Scientist: The target is Stress-response A/B barrel domain-containing protein: MTIIHVVLFEFKADTSAEKVTEACEGMLALRNECHHPTSSKPYIKTSSGGVDNSPEGLQGGLTHGFVVEFESAEDRDYYVKKDPAHQKFIKFVGPLVEQVKVVDYEPGKF

The starting nanobody, numbered sequentially along its chain, is: QVQLVESGGALVQPGGSLRLSCAASGFTSFFGTMRWYRQAPGKEREWVAGIRFSLDDTSYEDSVEGRFTISRDDARNTVYLQMNSLKPEDTAVYYCTKEGVSPGTSGLIEYWGQGTQVTVSS

Backbone model:
């Protein structure tokens, strides 16, 4: 069952534009760097992201959004809990962010 | 301005060795997979080898496995392809590639170098 994993970042105000770009590249690179432990193949179905440009003023300080699609909850659970590429990225991005918000859902389930 | 520059291509005898270099400049990070491709005259471009940033793991096309080694030097932002036991069928233009972001796109795109010529003949 498809899982949509939504990640919203607020980068710290003093994070350089270069470091923000580096973090965004690192987040998007996970699609090709995260490999399933059994198949040794990429398991993230799609990934996208960008800087907030909403005019509504409801961002709550968040600056960037990313959407990651998994084919199953098992793949999402491996990504979150075990994947060494994801763990390396978390260590890189952690000092750069003020807050992170994550919401996961199955399309069509309300 | 992002740029990939391959170097090290040469004329070499069968059984010889070469080391190709791919210097990346203008990229803001080393994230993203780097790859080598080659294109022989009259043939389609083919993947040769790849190296993931996060795990430093490598992969190779069957005909070069055991003879070619891809590696990276993050301090110099450079990827290498060590080619041993070269055969005439290895004659090609070799290209390196790197994934990165581009203005106006939401995903990673693959950047290409200009290529370096490797010729294996007696």
């Amino acid at each position: 069952m498809t899982i949509i994993h939504v990640v919203l970042f607020e980068f710290k105000a003093d994070t350089s534009a270069e470091k923000v770009t580096e973090a965004c590249e690192g987040m998007l690179a996970l699609r090709n760097e995260c490999h399933h432990p059994t198949s040794s193949k990429p398991y993230i179905k799609t990934s996208s992201g960008g800087v907030d440009n909403s005019p509504e003023g409801l961002q709550g300080g968040l600056t960037h959004g990313f959407v990651v699609e998994f084919e199953s909850a098992e793949d999402r659970d491996y990504y979150v809990k075990k994947d060494p590429a994801h763990q390396k990225f978390i260590k890189f991005v952690g000092p750069l962010v003020e807050q992170v918000k994550v919401v996961d859902y199955e399309p069509g389930k309300f | 301005q992002v740029q990939l520059v391959e170097s090290g291509g040469a004329l070499v005898q069968p059984g010889g060795s070469l080391r190709l270099s791919c210097a990346a400049s203008g990229f803001t990070s080393f994230f993203g997979t780097m790859r080598w491709y080659r294109q022989a005259p009259g043939k389609e471009r083919e993947w040769v080898a790849g190296i993931r940033f996060s795990l430093d793991d490598t992969s190779y096309e069957d005909s070069v496995e055991g003879r070619f080694t891809i590696s990276r030097d993050d301090a110099r932002n450079t990827v290498y392809l060590q080619m041993n036991s070269l055969k005439p069928e290895d004659t090609a233009v070799y290209y390196c590639t790197k994934e990165g972001v581009s203005p106006g796109t939401s995903g990673l795109i693959e950047y290409w170098g200009q290529g370096t010529q490797v010729t294996v003949s007696s």

Colleague: All structures and binding outcomes here are computed by a model rather than measured.

Scientist: What does G32W do in the binder's CDR1?

Colleague: The variant is less likely to bind than the starting design, by the model. Tryptophan puts a large ring system where glycine has no side chain, but neither design has a reliable pose, so contacts cannot explain the result. The starting design remains the parent, the one that new swaps are made on.

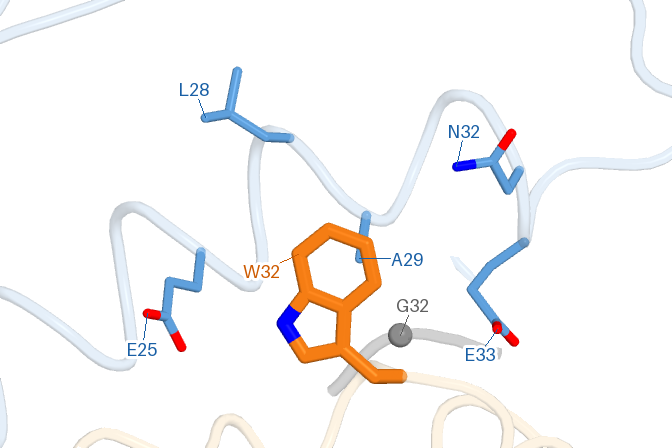
Close-up of G32W, with the old residue in gray, the new one in orange and target residues E25, L28, A29, N32 and E33 in blue. Here and below, any dashes link polar atoms that lie close in one sampled model; the text counts only contacts that most of the models share.

Scientist: How about S54P in CDR2 together with L108I in CDR3?

Colleague: The model rates this pair less likely to bind, so neither swap is kept. Proline restricts the backbone and isoleucine moves a branch closer to it, but the binder's placement is still uncertain, and I can't separate their effects.

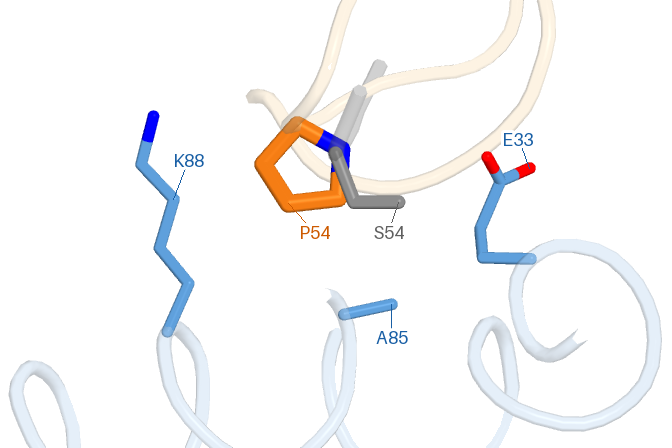
Close-up of S54P with target residues E33, A85 and K88.

Scientist: And R52Y, in CDR2?

Colleague: Predicted binding is again less likely, and the parent stays. A flexible, positively charged side chain becomes a neutral aromatic one, with no dependable pose on either side to show why that matters.

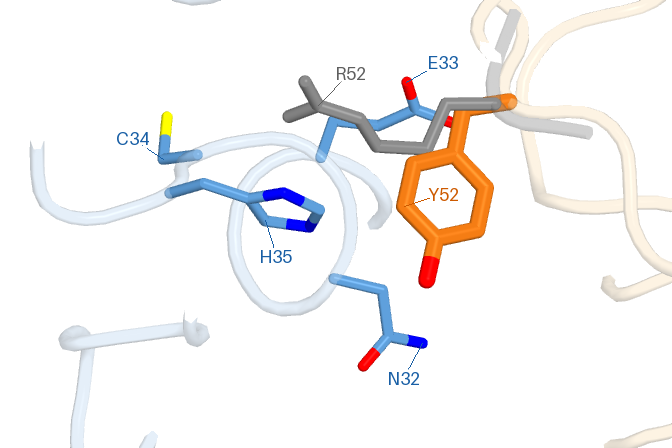
R52Y beside target residues N32, E33, C34 and H35.

Scientist: What happens with F30S in CDR1?

Colleague: This variant is more likely to bind, by the model, and becomes the parent. The binder now takes a well-defined pose, in which its S30 hydrogen bonds to E22 on a target helix. A hydroxyl plausibly suits that acidic neighbour better than a phenyl ring, which has no comparable hydrogen bond donor.

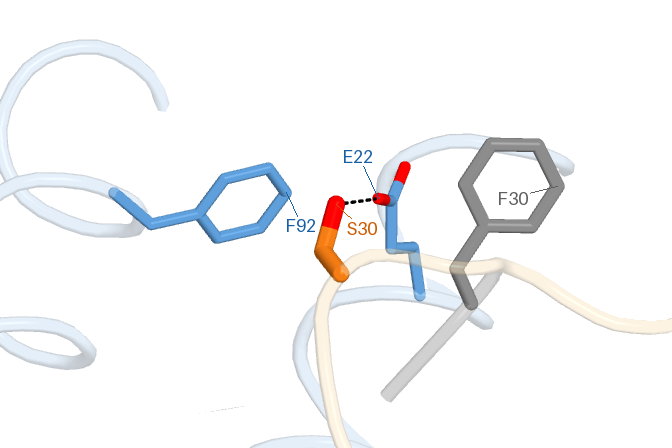
F30S with target residues E22 and F92, the old binder laid onto the new pose.

Scientist: With S30 in place, what does G32N do?

Colleague: It makes binding less likely in the model, so glycine stays. In the parent, the backbone of G32 hydrogen bonds to target E33, whereas with asparagine the binder has no clear placement. The loop may lie too close to the target to fit a side chain, or it may need a backbone shape that glycine adopts easily.

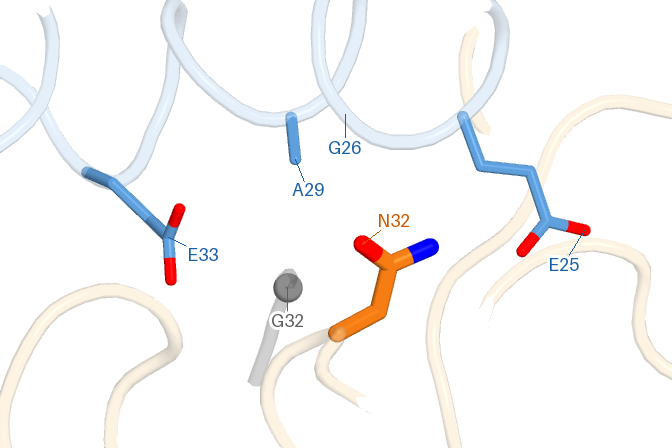
G32N laid onto the parent's pose, with target residues E25, G26, A29 and E33.

Scientist: What about V101L in CDR3?

Colleague: By the model, it is more likely to bind, and L101 is carried forward. Both valine and leucine rest against target E25, whose side chain offers a short hydrocarbon stretch below its charged tip. Leucine reaches farther and may cover that part of the helix better, although its partner is unchanged.

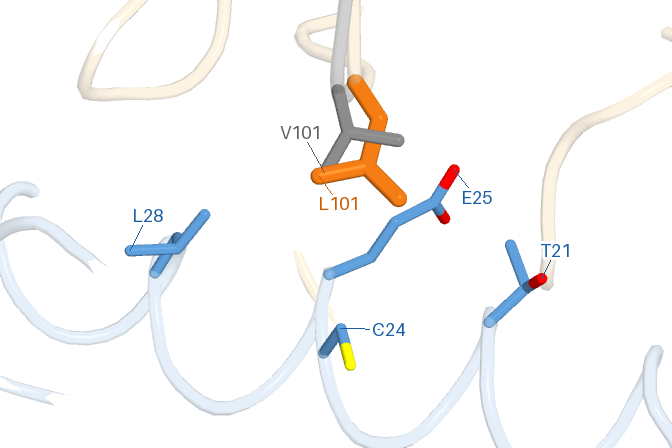
V101L among target residues T21, C24, E25 and L28.

Scientist: In the same loop, how does E99Q fare?

Colleague: It is far less likely to bind, the model predicts, and is dropped. Binder E99 hydrogen bonds to target N32, while Q99 only grazes it. The two side chains are nearly the same size, which suggests that the charged carboxylate is the better acceptor for the asparagine amide. New packing, of binder S29 on target E22 and E25 and of binder F31 on target E22, does not compensate.

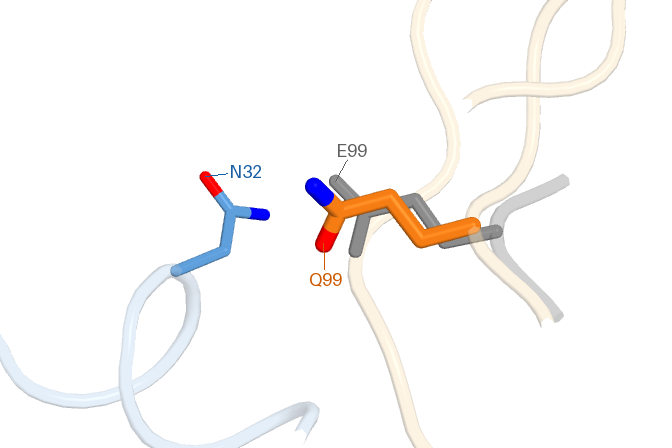
Close-up of E99Q and target N32.

Scientist: Suppose S54D is combined with L108I?

Colleague: Binding becomes far less likely, by the model, and the parent is unchanged. Its S54 makes backbone hydrogen bonds with target E33 and K88, forms another bond to E33 and lies against A85, while its L108 sits on target L28 and A29. The variant has no trustworthy pose. Aspartate could be repelled by E33, and isoleucine could fit the hydrophobic patch poorly, but neither swap is seen alone.

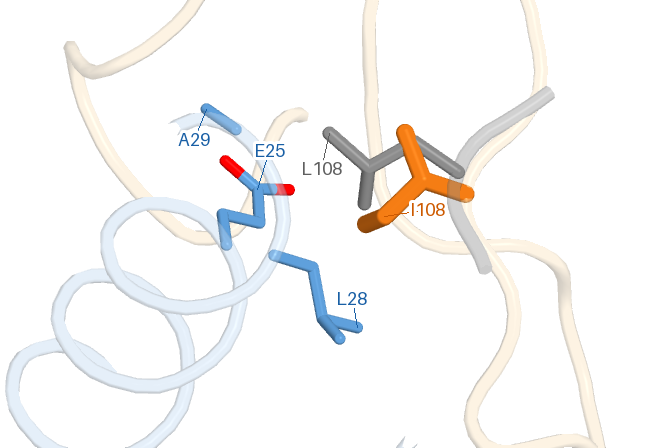
L108I with target residues E25, L28 and A29, the variant laid onto the parent's pose.

Scientist: What do T28H and T33Y do together in CDR1?

Colleague: The model finds the variant more likely to bind, so both join the parent. Binder T33 hardly reaches target E33, but Y33 lies against target N32 and E33 and hydrogen bonds to H35, in a target loop. Binder H28, in contrast, keeps little of the contact that T28 has with target E22. Elsewhere, binder F31 gains packing on target E22, and binder R52 loses its packing on target H35. Tyrosine offers both a broad ring and a hydroxyl, but the gain can only be assigned to the pair.

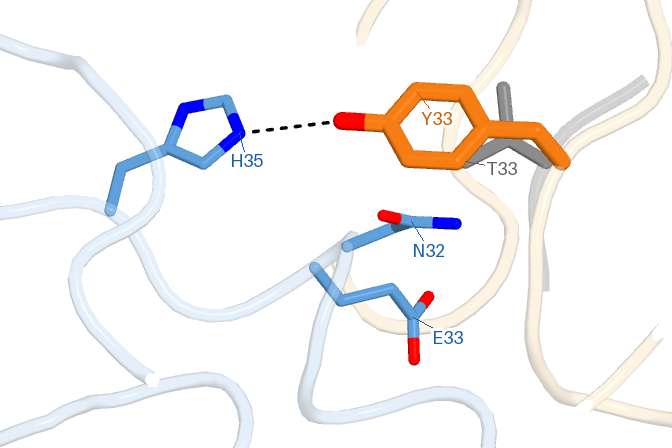
T33Y with target residues N32, E33 and H35.

Scientist: Back in CDR3, what about E99P?

Colleague: That leaves the binder far less likely to bind, according to the model, and E99 is retained. Proline has no lasting contact with the target, so the hydrogen bond to target N32 disappears, as does the backbone bond between binder S30 and target E22. As with glutamine, losing the N32 bond is a plausible cause, and proline may also distort the loop.

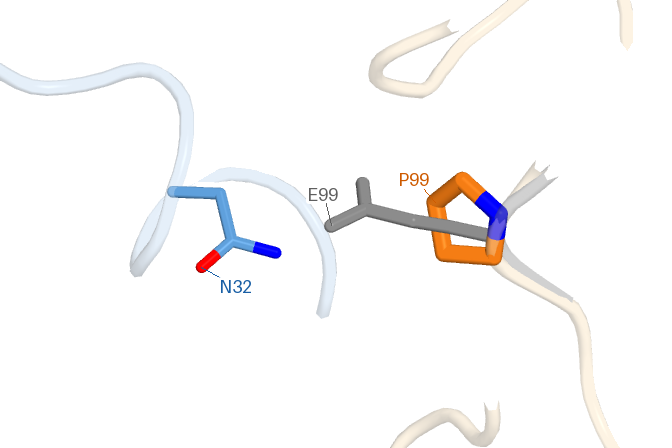
E99P shown with target N32.

Scientist: And G107W, farther along that loop?

Colleague: It comes out less likely to bind in the prediction and is set aside. Binder G107 only brushes target L28 and S47. Despite its size, W107 merely skims L28, though binder S106 gains contact with target S48. The ring appears to find no pocket, but these contacts don't really explain the decline.

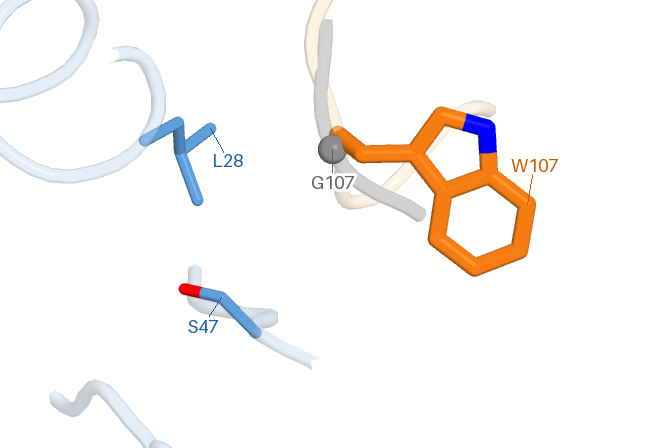
G107W near target residues L28 and S47.

Scientist: What does Y33K do in CDR1?

Colleague: The model makes it far less likely to bind, so tyrosine stays. Lysine keeps the hydrogen bond to target H35 and the packing on N32, and even adds a bond to the N32 backbone, while binder R52 regains contact with H35. The packing on target E33 is lost. Perhaps a rigid, broad ring is worth more here than an extra bond from a flexible chain, though the contacts alone hardly account for so large a drop.

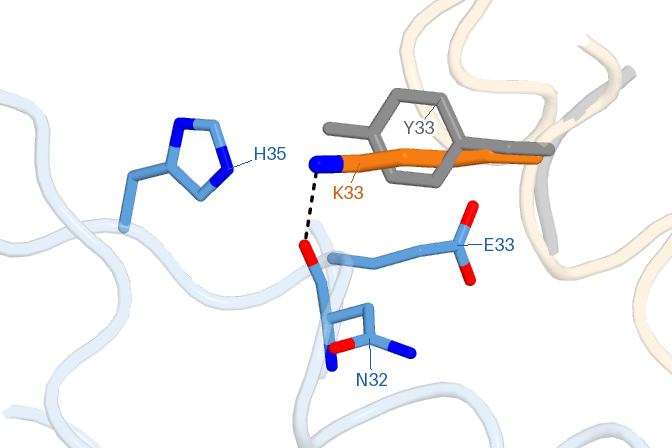
Close-up of Y33K with target residues N32, E33 and H35.

Scientist: How does R52K in CDR2 compare with the parent?

Colleague: It is far less likely to bind, by the model, and is not kept. Binder R52 rests on target E33 and hydrogen bonds to its backbone. K52 bonds instead to the target's N32 backbone and H35, and packs against all three residues. Meanwhile, binder Y33 loses its contacts with those same residues, and binder R72 comes close to target K88, another positive charge. I infer that lysine disrupts an arrangement shared by arginine and tyrosine, even though the charge is preserved.

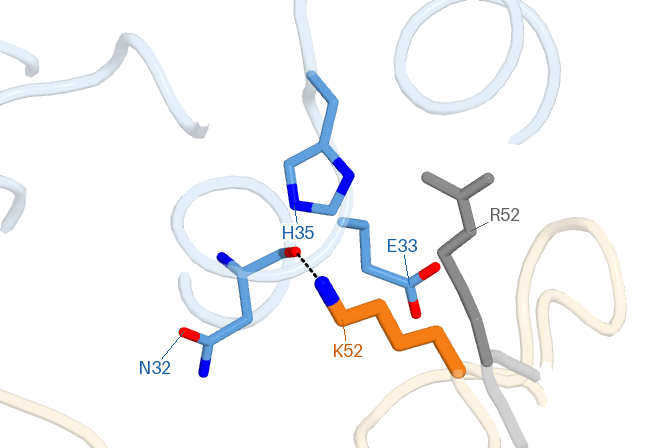
R52K alongside target residues N32, E33 and H35.

Scientist: What if Y33T and E99P come together?

Colleague: Predicted binding is far less likely, and the parent stands. Binder T33 has only a faint contact with target E33, giving up tyrosine's packing and its bond to H35. Binder P99 loses the bond to target N32 and just grazes E25. Binder F31 also leaves target E22, although binder S54 gains packing on target A85. E99P is very damaging by itself, so this pair cannot tell us what Y33T costs.

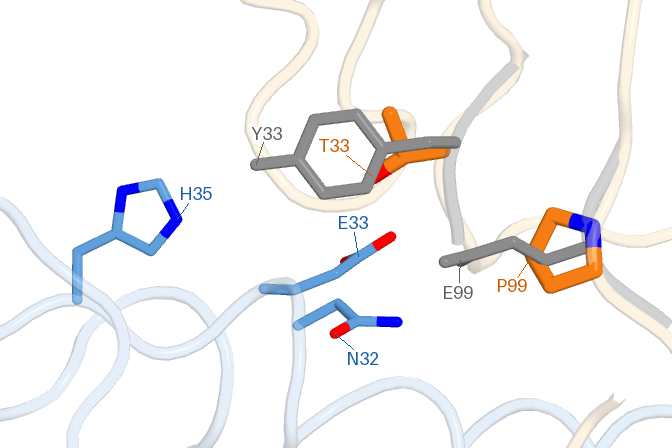
Y33T and E99P with target residues N32, E33 and H35.

Scientist: What is the result of F53L in CDR2?

Colleague: The variant is more likely to bind, by the model, and becomes the parent. Binder F53 is only in light contact with target E33 and K88, and L53 only with E33. The new packing comes from nearby binder L55, on target A85. The benefit may therefore be indirect, with a smaller side chain at 53 letting the loop settle against that helix.

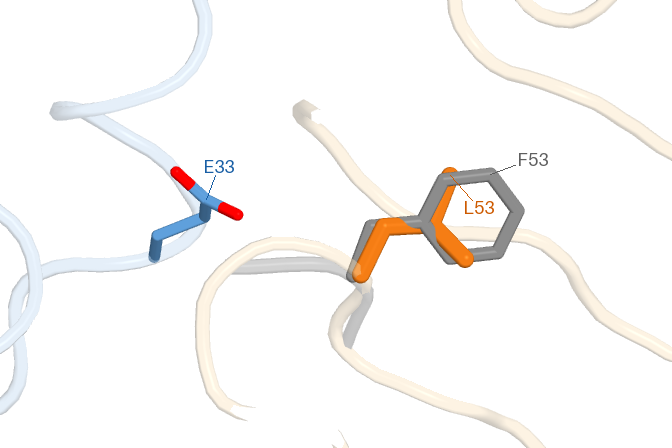
Close-up of F53L and target E33.

Scientist: How about G32Y in CDR1?

Colleague: In the model, it is far less likely to bind, and glycine is kept. The parent has the backbone hydrogen bond from G32 to target E33, while the variant cannot be placed with confidence. Tryptophan, asparagine and tyrosine all fall short of their parents, which fits a need for glycine's small size or backbone freedom.

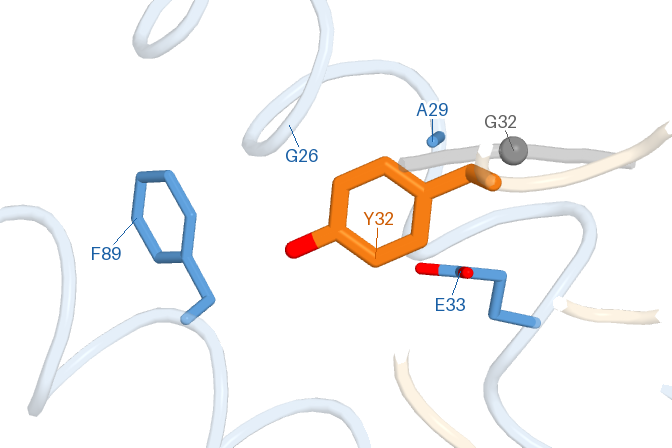
G32Y laid onto the parent's pose, with target residues G26, A29, E33 and F89.

Scientist: And S30H, in the same loop?

Colleague: It is about as likely to bind as the parent, by the model, so S30 stays. Histidine keeps both the backbone and side-chain hydrogen bonds to target E22, and binder S29 gains packing on target E25. Since a polar ring is tolerated, serine's advantage over phenylalanine probably owes more to hydrogen bonding than to size.

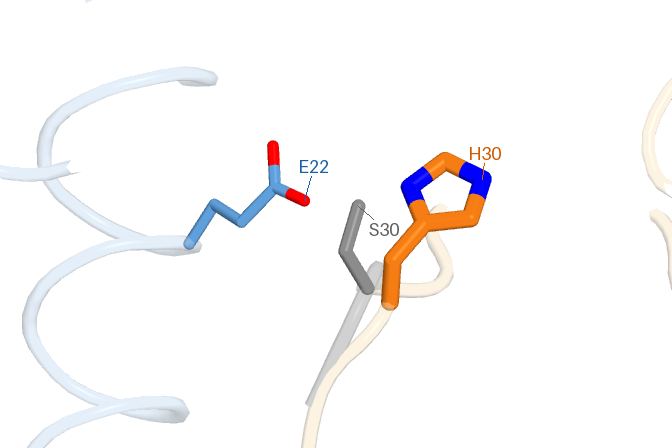
S30H shown with target E22.

Scientist: Which design is best overall?

Colleague: The one carrying T28H, F30S, T33Y, F53L and V101L. It has a confident predicted interface and is far more likely to bind than the start, by the model.

Its sequence is: QVQLVESGGALVQPGGSLRLSCAASGFHSSFGYMRWYRQAPGKEREWVAGIRLSLDDTSYEDSVEGRFTISRDDARNTVYLQMNSLKPEDTAVYYCTKEGLSPGTSGLIEYWGQGTQVTVSS

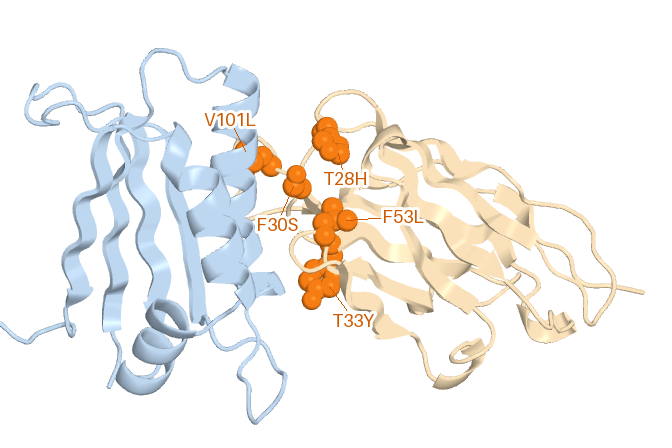
The whole final complex, with the target in pale blue, the binder in pale orange and the side chains that differ from the start as orange spheres.

Scientist: So what does this target want from a binder?

Colleague: The predictions favor a close polar fit around target N32, E33 and H35. On the binder, that means glycine at 32, tyrosine at 33, arginine at 52 and glutamate at 99, with S54 linking target E33 and K88. Binder position 30 suits a hydrogen bonding partner for target E22, either serine or histidine, while binder S29 bonds to target E25.

Hydrophobic packing surrounds those bonds. Leucine is favored over valine at binder 101, against target C24 and E25, and over phenylalanine at 53. Binder F27 covers target E18, T21, E22 and E25, and binder F31 covers target E22, G26, F89 and F92. Binder L55 meets target P84 and A85, and binder L108 meets target E25, L28 and A29. No single swap tests those four, so their roles rest on the modelled structure.

The predictions argue against larger residues at binder 32, phenylalanine at 30, lysine at 33, proline at 99 and tryptophan at 107. Proline or aspartate at 54 is also disfavored, at least alongside L108I. Even the conservative swaps E99Q and R52K make predicted binding far less likely, so near target N32 and E33, matching only a side chain's size or charge is not enough.